Interviewer: The target is a STAS domain-containing protein from Streptomycetaceae, possibly just one domain of it: MKAETVRAGDALVCSFTGDMVLDSEPVAARALDAALVRRPALLAVDLAGVELFTCTGLNLLLAARRRALDIGIPLVLVAPSGRTLRVLELTGTAALFPVHPTVEDALRHRPLPAPRPDGG

The starting design is a 72-residue minibinder: SEAEKDAMERGLRRFVRELARNLAEQLPGISKDRLHEIMEVLINLFAEDNPNFDDELFRAARQEVEEFIAEQ

Predicted starting complex, target first:
């Protein structure tokens, strides 16, 4: 598992390559936590390089979403595979994550279809 | 190896429990039965993708889900 975080304007893009498995969970969790501590205007989680996505991957996304909501940072997914989308749909969690096909699309169309914490 | 499998089982139990907790917290109004059903789907998907996911790991994951739900 490789994790790379790059700045795109006031957004951060966390890109992952490899399998999201138990052995790689600390690398991915650390990258997401470090990005959220920097308080970007948007955190884009780029899943284009992720092939295996099951319980570990979903747990990482849910934990990151919870933390992002707590501190008011929008979190979106970029380029999830059909398998990743299937996991989200089968678990009833798909509505929790805005999805974009590319980083460029996420930066251009910062959709926030779910309730935002600043509304409270 | 035996040591690698024991470490995998411990990690699997931790992640399964953490995942069940996250689902219960982030899916409002989820019933215990629905949570159990979702976790069964996730365990089966993981087993399909991992040829090293044998019956022992399968039972360990299911046991952890049962224990978490019983504690709720």
């Amino acid at each position: 598992m490789k994790a790379e975080t790059v700045r795109a304007g006031d957004a951060l893009v966390c890109s992952f390559t490899g399998d999201m498995v138990l052995d790689s969970e600390p690398v991915a969790a650390r990258a997401l936590d470090a990005a959220l501590v920097r308080r970007p205007a948007l955190l884009a989680v780029d899943l284009a390089g992720v092939e295996l996505f099951t319980c570990t991957g979903l747990n990482l996304l849910l934990a990151a979403r919870r933390r992002a909501l707590d501190i008011g940072i929008p979190l979106v997914l970029v380029a999830p595979s059909g398998r990743t989308l299937r996991v989200l749909e089968l678990t009833g969690t798909a509505a929790l994550f805005p999805v974009h096909p590319t980083v460029e699309d996420a930066l251009r169309h910062r959709p926030l279809p779910a309730p935002r914490p600043d509304g409270g | 190896s035996e040591a690698e499998k024991d470490a995998m089982e411990r990690g699997l139990r931790r992640f399964v429990r953490e995942l069940a907790r996250n689902l219960a917290e982030q899916l409002p109004g989820i019933s215990k039965d629905r949570l159990h059903e979702i976790m069964e789907v996730l365990i089966n998907l993981f087993a399909e993708d991992n040829p090293n996911f044998d019956d022992e790991l399968f039972r360990a994951a299911r046991q952890e889900v049962e224990e978490f739900i019983a504690e709720q």

Where do they meet?

Designer: Mostly along the target's helices. The binder's first helix lies against target Cys55, Leu58, Asn59 and Leu62, reaching Arg65 and Arg66, while its second extends across target Arg83, Leu90 and Thr91. All structures and effects on binding here come from computational prediction, not laboratory measurement. Each design is compared with the template, meaning the best design so far.

Interviewer: In the loop after the binder's first helix, what does leucine 27 to phenylalanine do?

Designer: It is predicted to weaken binding. Leucine rests against target Thr93, but with phenylalanine the binder cannot be placed reliably, so there are no new contacts to explain the loss.

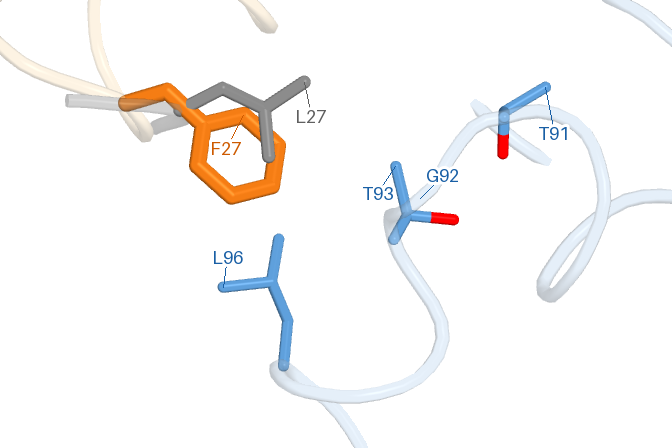
Leucine 27 to phenylalanine, with the old side chain gray, the new one orange, and target Thr91, Gly92, Thr93 and Leu96 blue. The close-ups each come from a single predicted structure, whose polar contacts are dashed; a bond that most other predictions lack is treated as absent in the text.

Interviewer: And leucine 27 to arginine?

Designer: Predicted binding weakens here too. Arginine trades the Thr93 contact for packing against target Gly92 and hydrogen bonds to the backbone of Thr91 and Gly92. Those bonds may not repay the cost of drawing a charged group out of water.

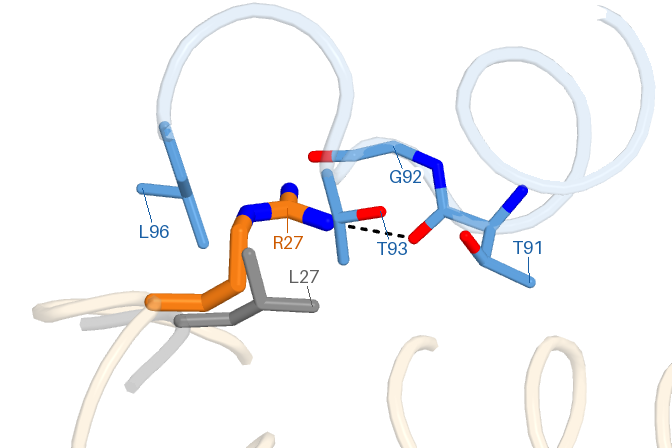
Leucine 27 to arginine, beside target Thr91, Gly92 and Thr93.

Interviewer: What about glutamate 18 to arginine, in the first helix?

Designer: Binding is predicted to stay about the same. Glutamate lies against target Asn59, whereas arginine forms a salt bridge with the target's Glu25. One contact seems to substitute for the other, and the template keeps glutamate.

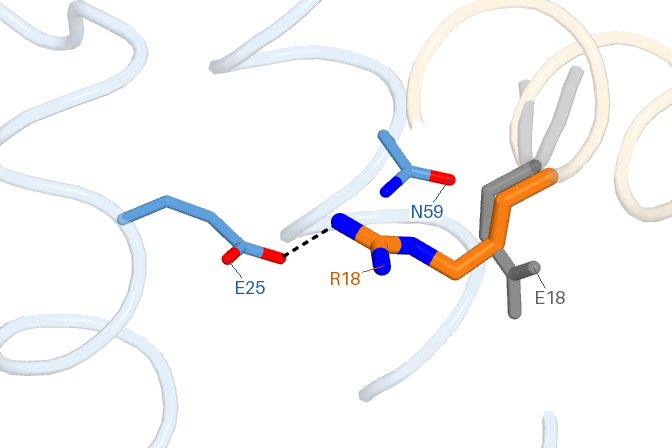
Glutamate 18 to arginine, with target Glu25 and Asn59.

Interviewer: At the end of that helix, how does glutamine 26 to leucine fare?

Designer: The swap is predicted to weaken binding. Glutamine packs against target Leu62 and hydrogen bonds to both its backbone and Arg65. Leucine's side chain can make neither bond, which may be why no dependable bound arrangement emerges.

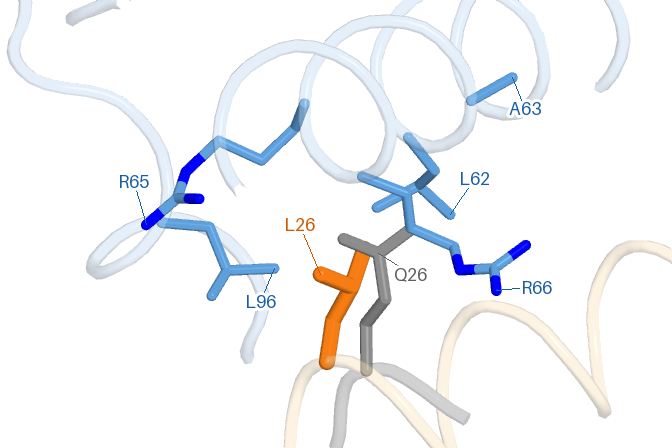
Glutamine 26 to leucine, near target Leu62, Arg65 and Arg66.

Interviewer: And glutamine 26 to isoleucine?

Designer: Again the prediction is weaker binding, with the binder's placement uncertain. Isoleucine also lacks the amide, suggesting that this position needs hydrogen bonding as well as packing.

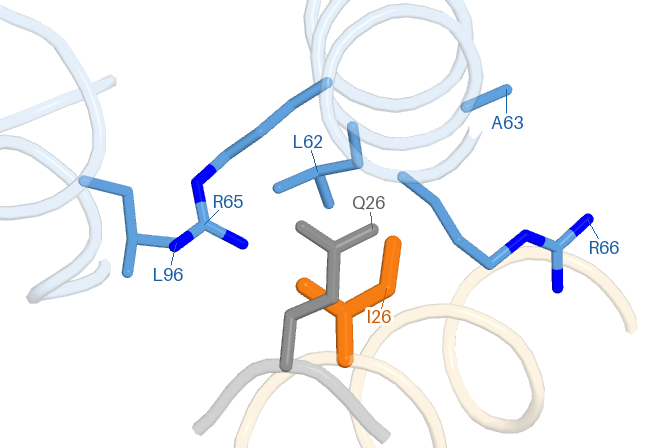
Glutamine 26 to isoleucine, near target Leu62, Arg65 and Arg66.

Interviewer: Earlier in the helix, what comes of glycine 11 to glutamate?

Designer: Predicted binding is essentially unchanged. Either residue only grazes the target's Leu22. Glutamate generally suits a helix better than glycine, but no benefit shows here, so glycine stays.

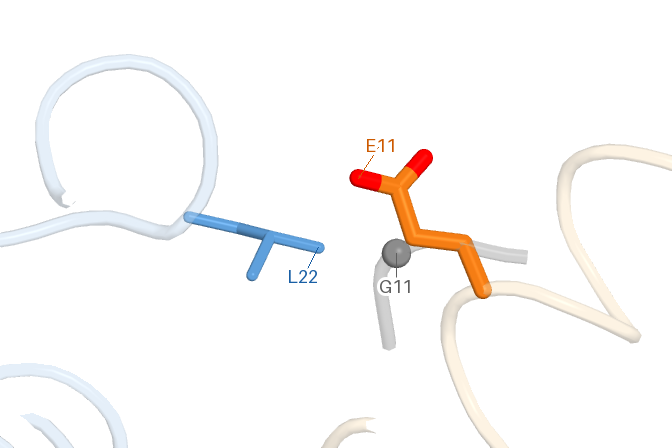
Glycine 11 to glutamate, beside target Leu22.

Interviewer: In the second helix, what about leucine 42 to alanine?

Designer: That is predicted to strengthen binding, and this design becomes the template. Leucine sits against target Leu58 and Thr91, while alanine hardly reaches Cys55. Elsewhere, binder Leu45 gains contact with target Cys55, and binder Phe15 leaves target Leu22. The smaller side chain may let the helices settle differently against the surface.

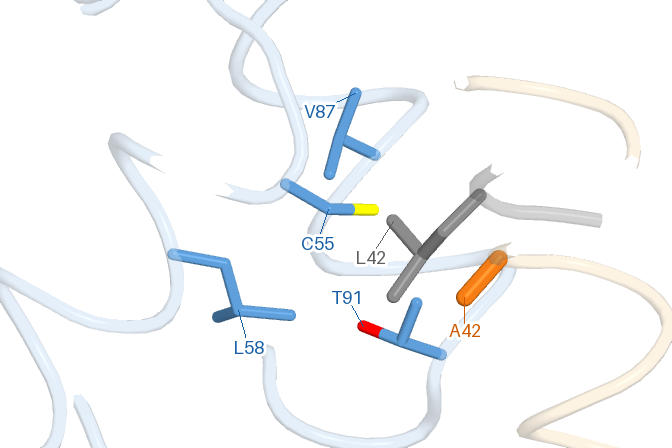
Leucine 42 to alanine, among target Cys55, Leu58, Val87 and Thr91.

Interviewer: Back in the first helix, what does glutamate 18 to serine do?

Designer: It is predicted to strengthen binding greatly, so serine joins Ala42 in the template. Glutamate by now only brushes target Asn59, whereas serine hydrogen bonds to it. A short side chain probably holds its hydroxyl at a suitable distance, with little flexibility to lose.

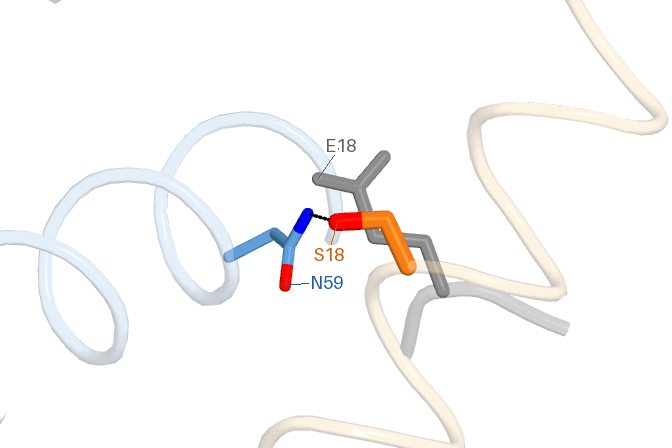
Glutamate 18 to serine, beside target Asn59.

Interviewer: How about glutamine 26 to asparagine?

Designer: Predicted binding strengthens, and the swap is carried forward. Asparagine is one carbon shorter, yet keeps the packing against target Leu62 and the hydrogen bonds to its backbone and Arg65. Contact with target Arg66 goes, as does binder Glu25's salt bridge to it, while binder Asn22 gains contact with target Ala63. The shorter amide may seat the helix more snugly.

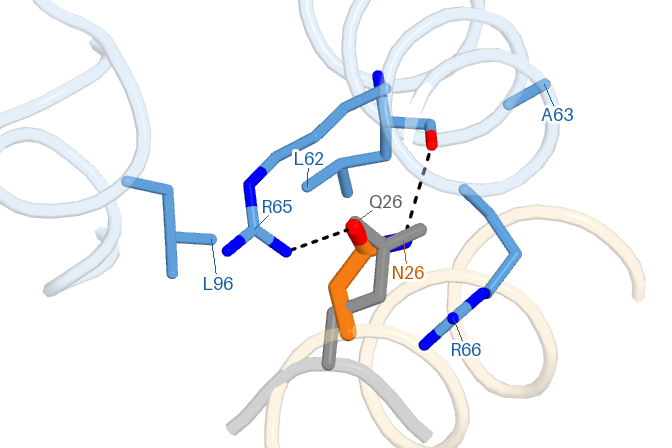
Glutamine 26 to asparagine, with target Leu62, Ala63, Arg65 and Arg66.

Interviewer: On this template, what happens with leucine 27 to phenylalanine?

Designer: Binding is predicted to hold steady, and leucine stays. Leucine now touches target Leu96, and the ring reaches both Leu96 and Thr93 without evident benefit. Since the same swap is unfavorable in the starting design, its effect appears to depend on the surrounding residues.

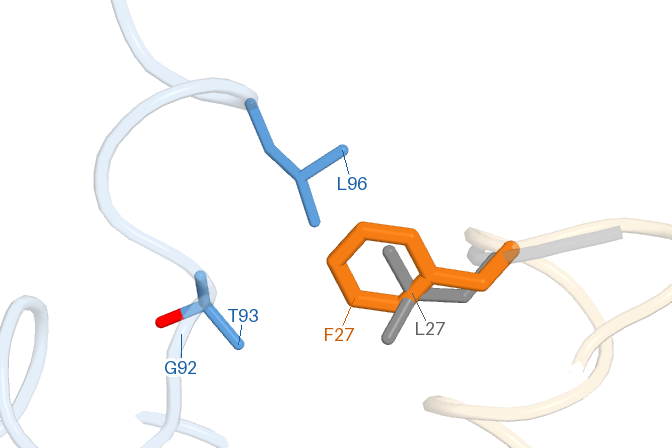
Leucine 27 to phenylalanine, near target Gly92, Thr93 and Leu96.

Interviewer: What of asparagine 22 to aspartate, in the binder's first helix?

Designer: Weaker binding is predicted. Both residues hydrogen bond to target Asn59 and lie against Leu62, but aspartate packs against Asn59 in place of Ala63. A negative charge beside a hydrophobic side chain is plausibly more costly than a neutral amide.

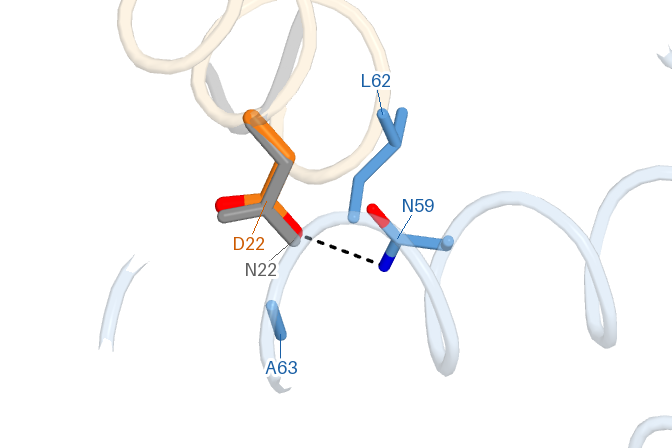
Asparagine 22 to aspartate, with target Asn59, Leu62 and Ala63.

Interviewer: And phenylalanine 15 to aspartate, in the same helix?

Designer: This swap is predicted to weaken binding. The ring covers target Leu22, Cys55, Thr56 and Asn59. Aspartate instead makes a hydrogen bond to Thr56 and a backbone hydrogen bond with Asn59. Binder Leu19 gains contacts with target Cys55 and Asn59, but binder Ser18 loses its bond to Asn59, and binder Asn22 leaves target Ala63. The gains apparently cannot offset the missing ring and disturbed neighbors.

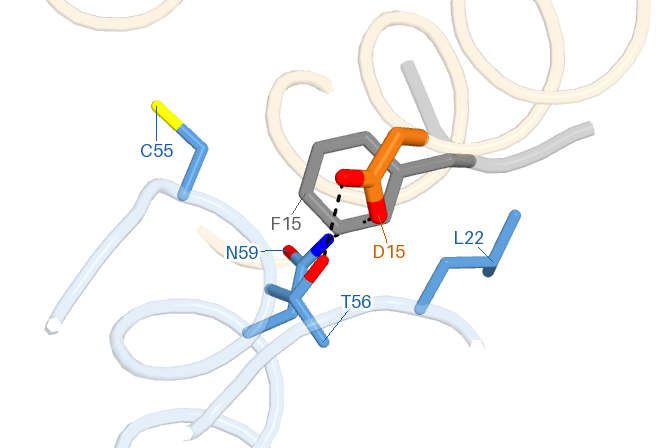
Phenylalanine 15 to aspartate, among target Leu22, Cys55, Thr56 and Asn59.

Interviewer: In the second helix, what does glutamate 48 to alanine do?

Designer: It leaves predicted binding much as it is, and the template keeps glutamate. A salt bridge with target Arg86 disappears, and alanine makes no lasting contact. That bridge seems to contribute little, as is common when water competes for the charges.

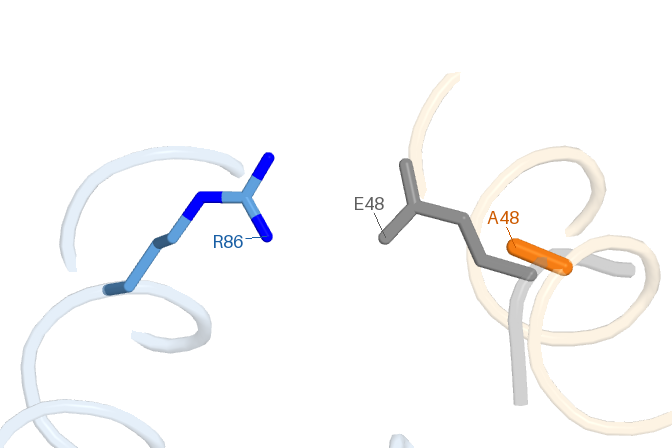
Glutamate 48 to alanine, beside target Arg86.

Interviewer: How does phenylalanine 15 to tyrosine fare?

Designer: Binding is predicted to weaken. Tyrosine still covers target Leu22, Cys55 and Thr56 and adds hydrogen bonds to the backbone of the latter two, but loses the packing against Asn59. Accommodating the hydroxyl may pull the ring from a better position.

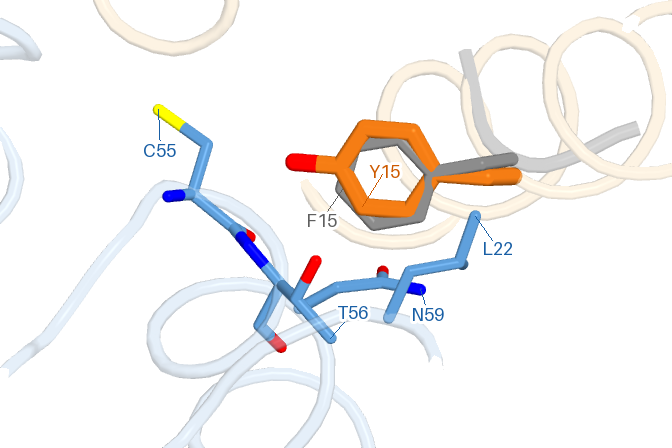
Phenylalanine 15 to tyrosine, among target Leu22, Cys55, Thr56 and Asn59.

Interviewer: What about phenylalanine 46 to methionine, in the second helix?

Designer: The prediction is stronger binding, making this design the template. Phenylalanine only skims target Thr56, whereas methionine settles against Cys55. A flexible, nonpolar chain probably follows this surface more easily than a rigid ring.

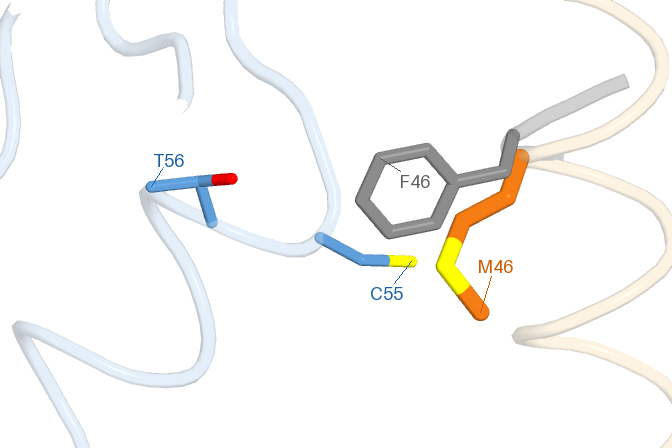
Phenylalanine 46 to methionine, beside target Cys55 and Thr56.

Interviewer: And glutamate 56 to arginine, in the binder's third helix?

Designer: No appreciable change in binding is predicted, so the swap is left out. Neither residue keeps contact with the target. Binder Glu48 regains a salt bridge with target Arg86, again with little apparent consequence.

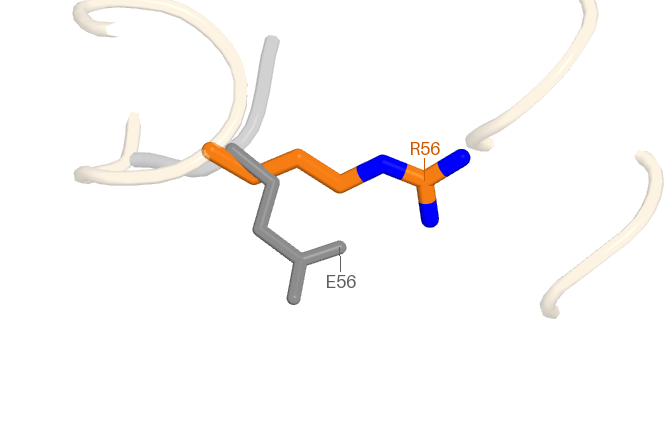
Glutamate 56 to arginine, with no target residue near enough to show.

Interviewer: With Met46 in place, what does phenylalanine 15 to tyrosine do?

Designer: It is still predicted to weaken binding. Phenylalanine lies against target Cys55, Thr56 and Asn59. Tyrosine keeps the first two contacts and hydrogen bonds to both backbones and the Thr56 side chain, yet again gives up Asn59. Extra hydrogen bonds need not make a better interface.

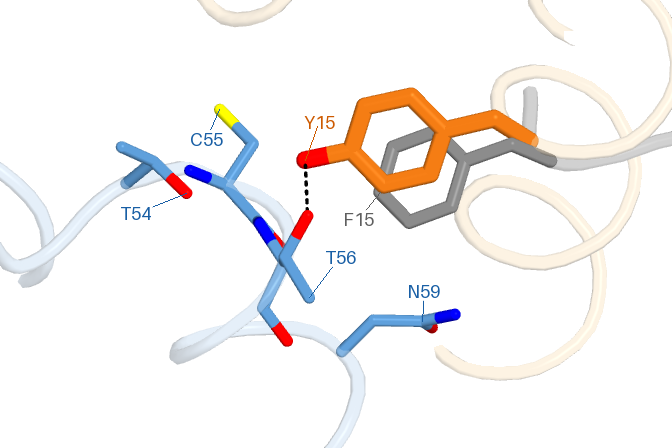
Phenylalanine 15 to tyrosine, with target Thr54, Cys55, Thr56 and Asn59.

Interviewer: One helical turn along, what about leucine 19 to tyrosine?

Designer: That is predicted to weaken binding severely. Leucine fits against target Leu58 and Asn59, and tyrosine touches these plus Cys55 and Leu62. The contacts alone do not explain the loss, though the larger ring may crowd the interface or bury its hydroxyl without a partner.

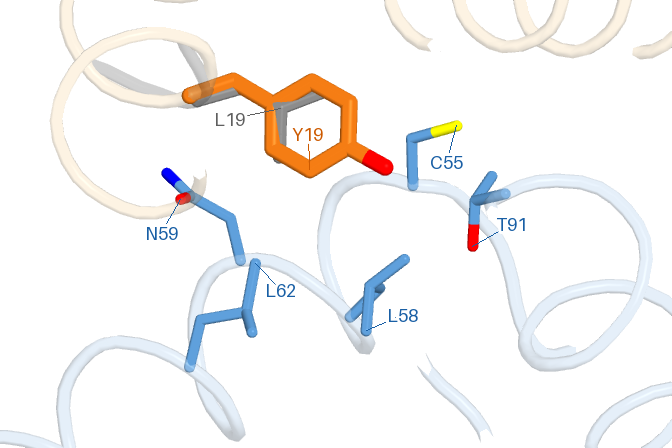
Leucine 19 to tyrosine, among target Cys55, Leu58, Asn59 and Leu62.

Interviewer: Which design is best overall?

Designer: The one combining leucine 42 to alanine, glutamate 18 to serine, glutamine 26 to asparagine and phenylalanine 46 to methionine. It is predicted to bind far more strongly than the start, and its interface is modelled with confidence.

Its sequence is: SEAEKDAMERGLRRFVRSLARNLAENLPGISKDRLHEIMEVAINLMAEDNPNFDDELFRAARQEVEEFIAEQ

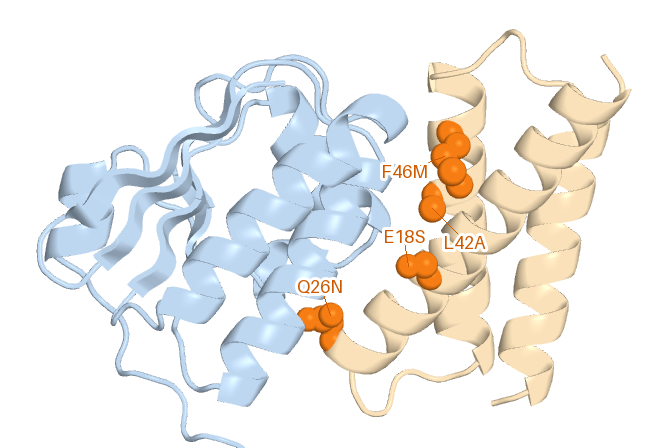
The whole final complex, with the target pale blue, the binder pale orange and side chains that differ from the start as orange spheres.

Interviewer: So what does this target want from a binder?

Designer: The predictions favor a first helix that combines nonpolar packing with short, neutral hydrogen bonding groups. Binder Phe15 and Leu19 cover the target patch of Cys55, Thr56, Leu58 and Asn59. Binder Ser18 and Asn22 both bond to target Asn59, while binder Asn26 bonds to target Arg65 and the Leu62 backbone. Binder Leu23 and Leu27 add packing against target Leu62 and Leu96, respectively.

On the second helix, they favor a small residue at 42 and a flexible, nonpolar one at 46, with Leu45 and Met46 meeting target Cys55. Binder Ile38, Val41 and Asp49 contact target Thr91, Leu90 and Arg83, respectively, though no swap tests their importance.

The predictions disfavor tyrosine at binder positions 15 and 19, aspartate at 15 and 22, branched hydrophobic residues at 26 and, at least in the starting design, arginine at 27. Changing the charge at 11, 48 or 56 makes little difference. Side chains that fit the central patch appear to matter more than added bulk or extra salt bridges.